The target was the cobalamin biosynthesis protein CbiX from an unclassified Spirochaetota bacterium.

Target sequence: MVIPGPDGCGDFLLYGGDMERGLLVVGHGSRSEDAVAVFRQIVEEVRSRGAFAYVEGAHMELAEPGIEETVKLLAEKNVNEIIIAPYFLYEGVHLKKDIPDIMAQLVSDYPDIEFRMAKPIGFEPVLADILLKRVSEITV

Starting minibinder sequence: GLADMMTAIMPLLRYMRKLEASGEYSIEEIVEIARREHAAIVADFRAEGPSPEELADADEIAEGFEEYLERMLAAQ

Here is the predicted structure of the unmutated complex.
């Protein structure tokens, strides 16, 4: 990153575009310690990409931290916007039906924070690429 | 797209809170207003010609919103 000049865009975007934004990655949750550890690895990978000033992971149920606790941490960073990214790959109808309840609680508790939500992952062609990569790793 | 439809639910929820705080509306009136506004949000999304996957997701979320409204009514 360089100091902004009259024609510079990169450093300007750092200060003007997504300054003071939080990203909340939301998973369903699991009693499995291994599943929770994998989720945390994904969140760390997202955080390491550096696209957001603050990145945290939370669970809807069954594991810590929960959404309420994690949004409180993000709010304490004086963010003005939180993007919510549902990490739902193969989950059932129940999870998506809970989204309005999550939204209702957040708007009640944080009237001064703008919340936006990405659509759940669901189908992504790159997931097929990952599967085939794992297949290619099998020794003949 | 679907993300915009999902995001649009948040100003609606804020508006419902404002109506409740005003003391000028019963819960039944607030729910009726919310149903109308939510239907408009969903209709705008459907007019965009979304994919079958996006339509299925939108339907699930709309069912959840209706369940939220029913709980508001039941709490009265």

All structures and binding outcomes here came from prediction, not measurement.

## Mutant 1: L13F and R17I

In the binder's first helix, L13 lay against target M103 and A104, and R17 against target S108. Mutating both gave a design that ranked better and became the best design so far. F13 extended its reach to target P100 and V107, while I17 touched V107 and S108. Greater coverage of this largely nonpolar helix probably helped, though neither mutation was tested alone.

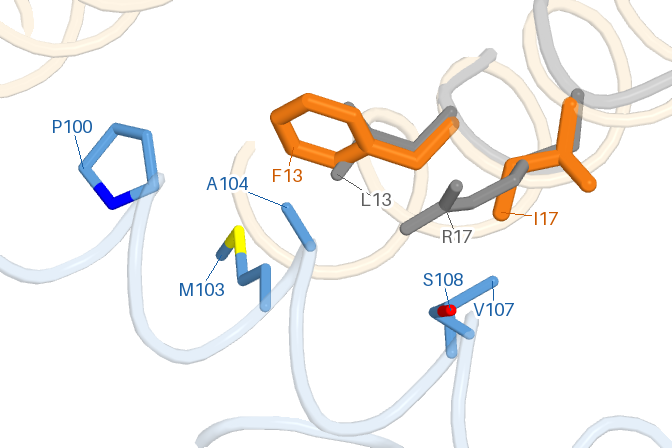
L13F and R17I near target P100, M103, A104, V107 and S108, with old side chains gray, new ones orange and target residues blue. These views use one predicted model apiece and draw its polar contacts as dashes; only those that persist from model to model count as bonds in the text.

## Mutant 2: I17R and G64A

I17 rested on target V107 and S108, while G64, in the binder's third helix, grazed target K97 and P100. The mutant ranked far worse, with no reliable binding pose. Since the starting design had accommodated R17, crowding by the added methyl group at position 64 was the likelier cause.

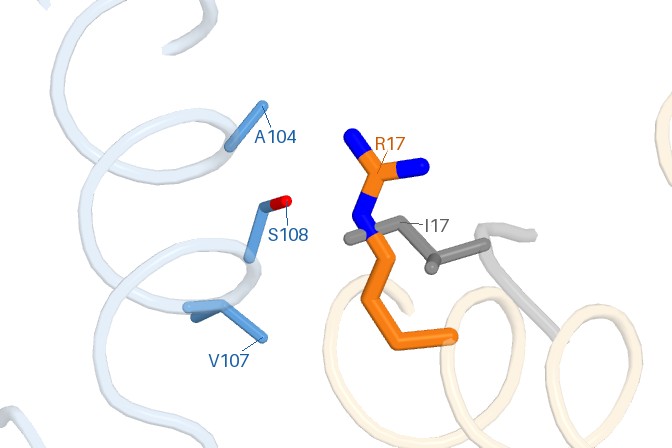
I17R beside target A104, V107 and S108.

## Mutant 3: R71E

Binder R71 formed a salt bridge with target D101. Reversing its charge produced a worse-ranking design. E71 sat close to D101, probably turning attraction into repulsion, and the contact with target K96 shifted from binder E60 to I61.

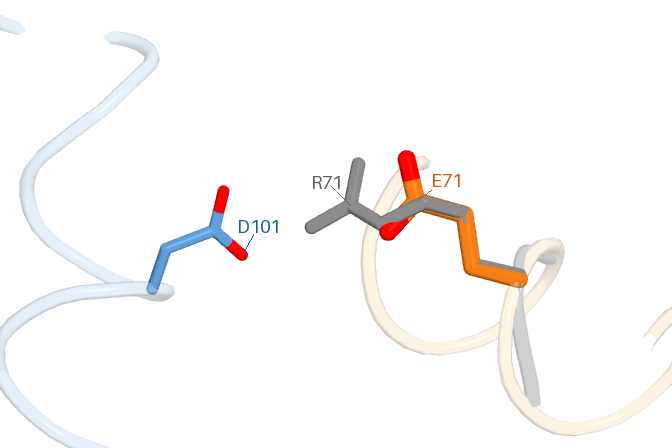
R71E beside target D101.

## Mutant 4: A3G and F13Y

Binder A3 brushed target M117, A118 and K119, and F13 covered target P100, M103, A104 and V107. This pair ranked far worse, and the prediction could not place the binder confidently. Tyrosine may have pushed a hydroxyl into a nonpolar patch, or glycine may have weakened the first helix.

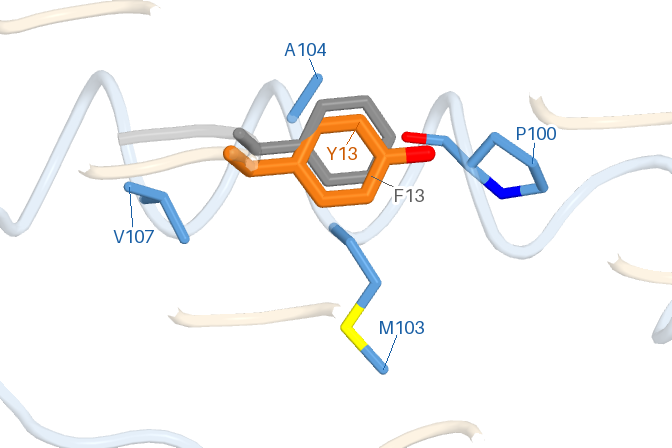
F13Y among target P100, M103, A104 and V107.

## Mutant 5: E53Q and E67R

Binder E53 hydrogen-bonded to the backbone of target F123, and E67 paired with target K97. The ranking hardly moved, so the mutations were not kept. Q53 only skimmed target K96, and binder E60 lost its hold on that lysine. R67, however, bonded to the K97 backbone and formed salt bridges with target D98 and D101. Gains and losses may have cancelled.

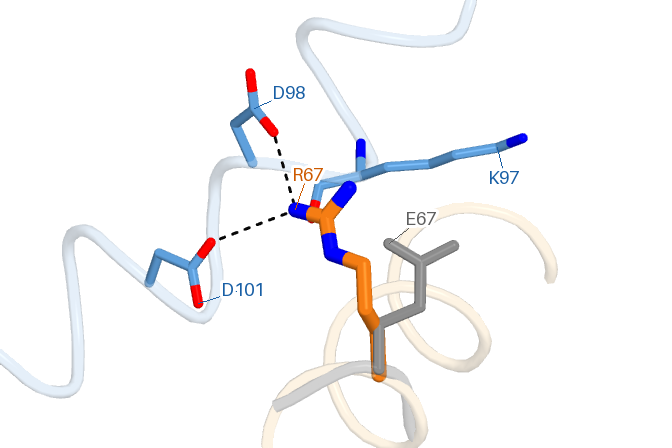
E67R near target K97, D98 and D101.

## Mutant 6: E67D

This mutation shortened the acidic side chain that paired with target K97. It ranked about the same, and E67 stayed. D67 still made the salt bridge, suggesting that the mobile lysine could adjust to either length.

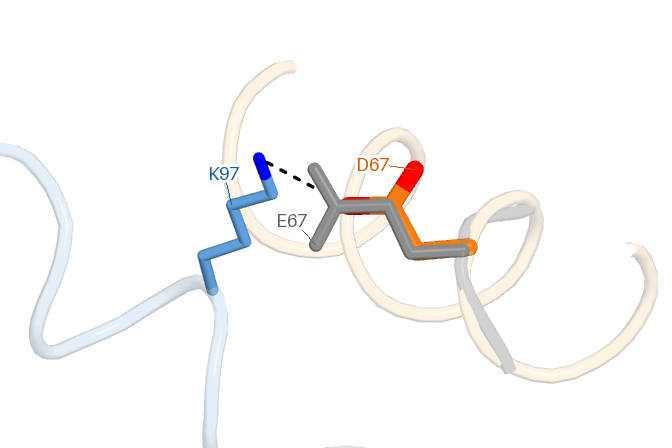
E67D beside target K97.

## Mutant 7: L2E

L2, at the start of the first helix, leaned on target K119. With glutamate there, the design ranked far worse and had no dependable pose. An acid beside a lysine might seem attractive, but leucine probably lay along the lysine's hydrocarbon stem, where a charge would fit poorly.

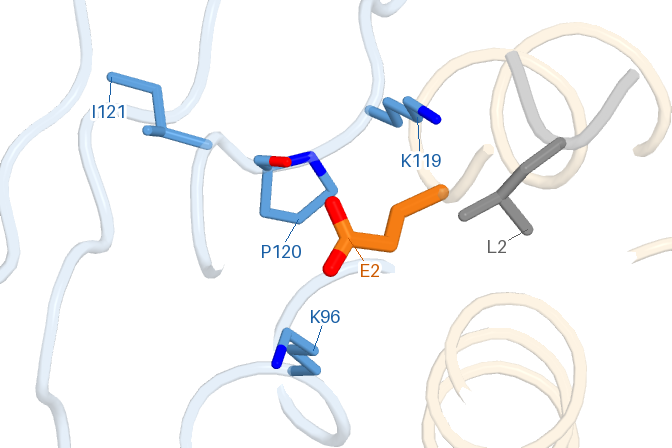
L2E, overlaid on the earlier design's pose, near target K96, K119, P120 and I121.

## Mutant 8: F13Y and E60K

Binder F13 occupied the patch around target M103. E60 lay against target K96 and K97 and hydrogen-bonded to the backbone of target H94. The combination ranked far worse, leaving the pose uncertain. K60 would have put a positive charge beside the target's lysines. F13Y had also now appeared in two mutants without a reliable pose, casting suspicion on the hydroxyl without isolating it.

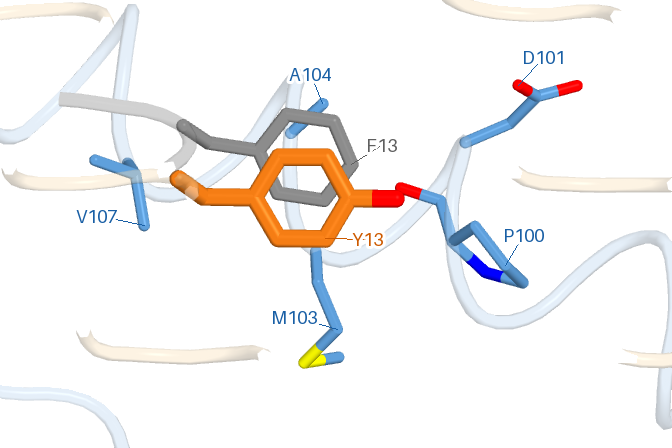
F13Y near target P100, D101, M103, A104 and V107.

## Mutant 9: R14E and E60D

Binder R14 touched target V107 and hydrogen-bonded to the backbone of target P111 and I113, while E60 reached target H94, K96 and K97. The mutant ranked worse. E14 kept only the V107 contact, and D60 scarcely reached target V93, K96 and K97. Glutamate cannot donate hydrogen bonds as arginine does, and aspartate was probably too short, so either loss could have mattered.

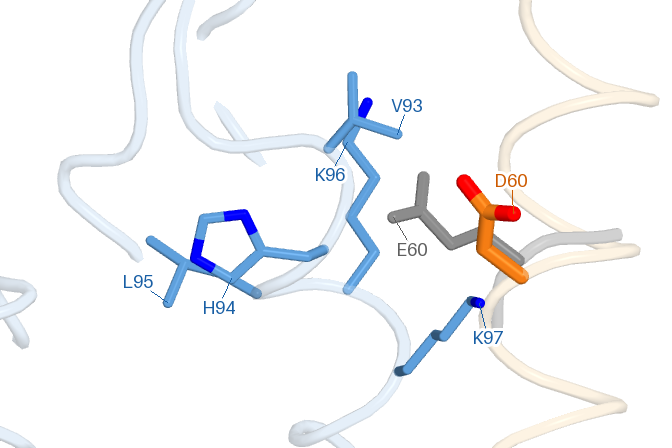
E60D near target V93, H94, L95, K96 and K97.

## Mutant 10: I9M and E60L

Binder I9 touched target M103, and E60 sat between the H94 backbone and the target's K96 and K97. Ranking better, this mutant became the best design so far. M9 added a contact with target P100, and L60 nestled against target V93, K96 and K97. The H94 hydrogen bond disappeared, as did binder E67's salt bridge with K97. Nonpolar packing from one or both mutations apparently outweighed those losses.

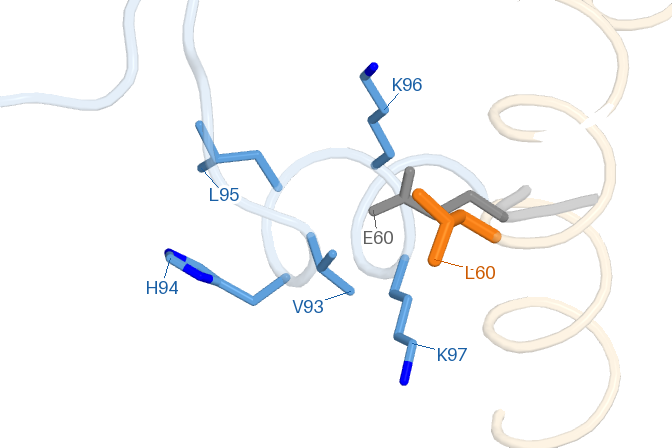
E60L near target V93, H94, L95, K96 and K97.

## Mutant 11: M10F

Binder M10 lay against M103 and V107 on the target's helix and F115 on its neighboring strand. Phenylalanine ranked far better and was carried forward. F10 kept those contacts and extended along the strand to R116 and M117. Its broad, rigid ring probably filled the groove between helix and strand more completely, and here the gain belonged to a single mutation.

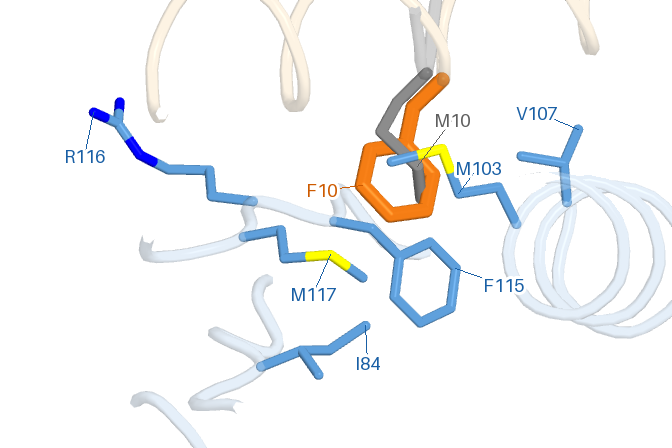
M10F among target I84, M103, V107, F115, R116 and M117.

## Mutant 12: I17T and L60A

Binder I17 touched target V107 and S108, and L60 touched target V93, K96 and K97. Shrinking both left the ranking essentially unchanged, and the best design so far stood. T17 made no lasting contact, A60 retained only V93, and binder E67 regained its salt bridge with K97. That bridge may have compensated, or these positions may have mattered little with F10 in place.

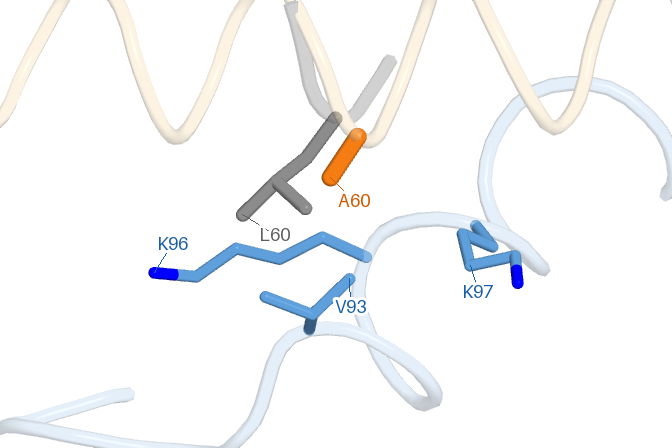
L60A near target V93, K96 and K97.

## Mutant 13: F10Y and R14V

Binder F10 filled the groove, while R14 lay on target V107 and P111 and bonded to the P111 and I113 backbone. The result ranked far worse, with no trustworthy pose. Tyrosine would have brought a hydroxyl into nonpolar surroundings, and valine could not make arginine's hydrogen bonds. Either could have explained the drop.

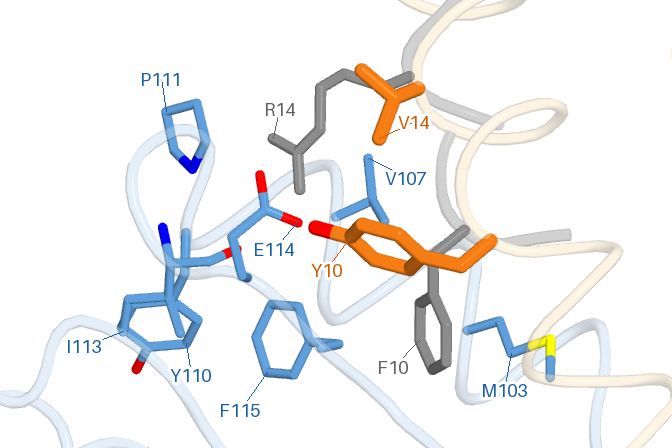
F10Y and R14V, overlaid on the earlier design's pose, near target M103, V107, Y110, P111, I113, E114 and F115.

## Mutant 14: G64S and L73E

Binder G64 lightly touched target K97 and P100, whereas L73 had no consistent target contact. Together the mutations ranked far worse. S64 pressed against K97 and P100 and bonded to the K97 backbone, but binder L60 lost K96 and K97, and binder I61 lost target I99. Serine may have wedged the helices apart. E73 stayed clear of the target, though it could have disturbed the binder's own fold.

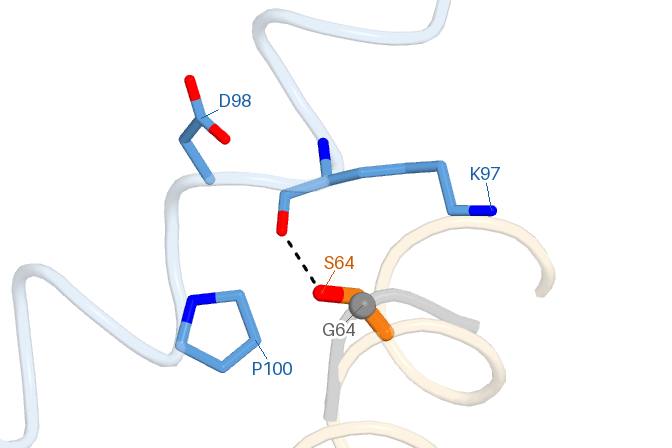
G64S near target K97, D98 and P100.

## Mutant 15: F10Y and G64D

Binder F10 sat between the target's helix and strand, and G64 just met target K97 and P100. This mutant ranked far worse, and no convincing pose emerged. Both mutations added polar bulk where space seemed limited. Every replacement of G64 had accompanied a large drop, although always alongside another mutation.

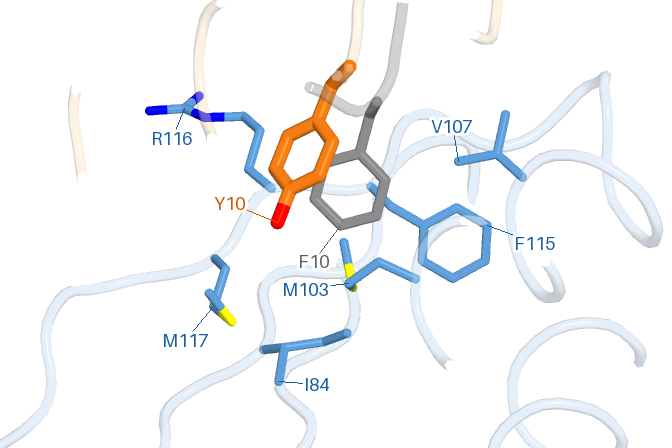
F10Y among target I84, M103, V107, F115, R116 and M117.

## Mutant 16: F10I and F13V

The binder's F10 and F13 together covered the target from P100 to V107 and across to F115, R116 and M117. Replacing both rings ranked far worse and left the binder without a well-defined pose. Nonpolar character alone was apparently insufficient. These smaller, beta-branched side chains probably left gaps, and they also suit helices less well.

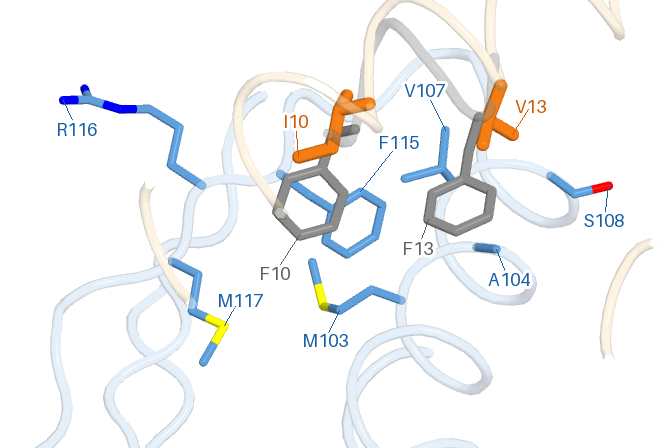
F10I and F13V near target M103, A104, V107, S108, F115, R116 and M117.

## What the target wants

The best design overall was mutant 11, which carried I9M, M10F, L13F, R17I and E60L. It ranked far better than the start and had a confidently predicted interface.

Final sequence: GLADMMTAMFPLFRYMIKLEASGEYSIEEIVEIARREHAAIVADFRAEGPSPEELADADLIAEGFEEYLERMLAAQ

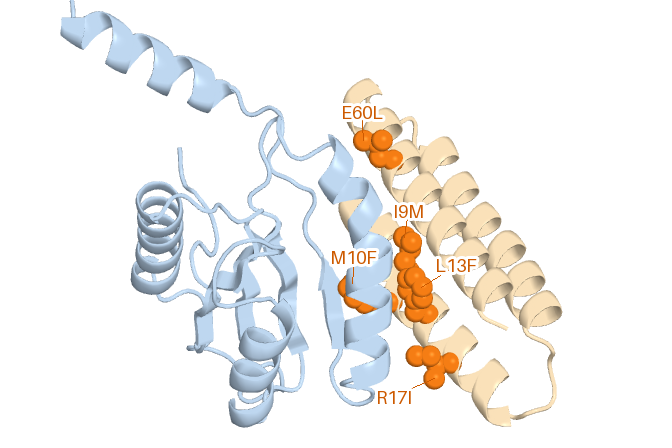
The final complex, with the target pale blue, the binder pale orange and side chains that differ from the start as orange spheres.

The predictions favored a nonpolar core built on the binder's first helix: phenylalanine at position 10 between target M103, V107 and the F115–M117 strand, phenylalanine at 13 over target P100 to V107, and methionine alongside at 9. Support for F10 was the most direct. At the edges, they favored leucine at 2 against target K119, a long hydrogen-bond donor such as R14 for the P111 and I113 backbone, and a positive charge at 71 facing target D101.

On the third helix, they favored keeping glycine at 64, close to target K97 and P100. Leucine at 60 and isoleucine at 17 suited their nonpolar neighbors, though smaller residues were tolerated there, and position 67 accepted either charge.

The clearest changes to avoid for predicted binding were glutamates at 2 and 71. Paired mutations also argued, less directly, against tyrosine or small branched residues at 10 and 13, losing R14, lysine or aspartate at 60, and any of the side chains tried at 64.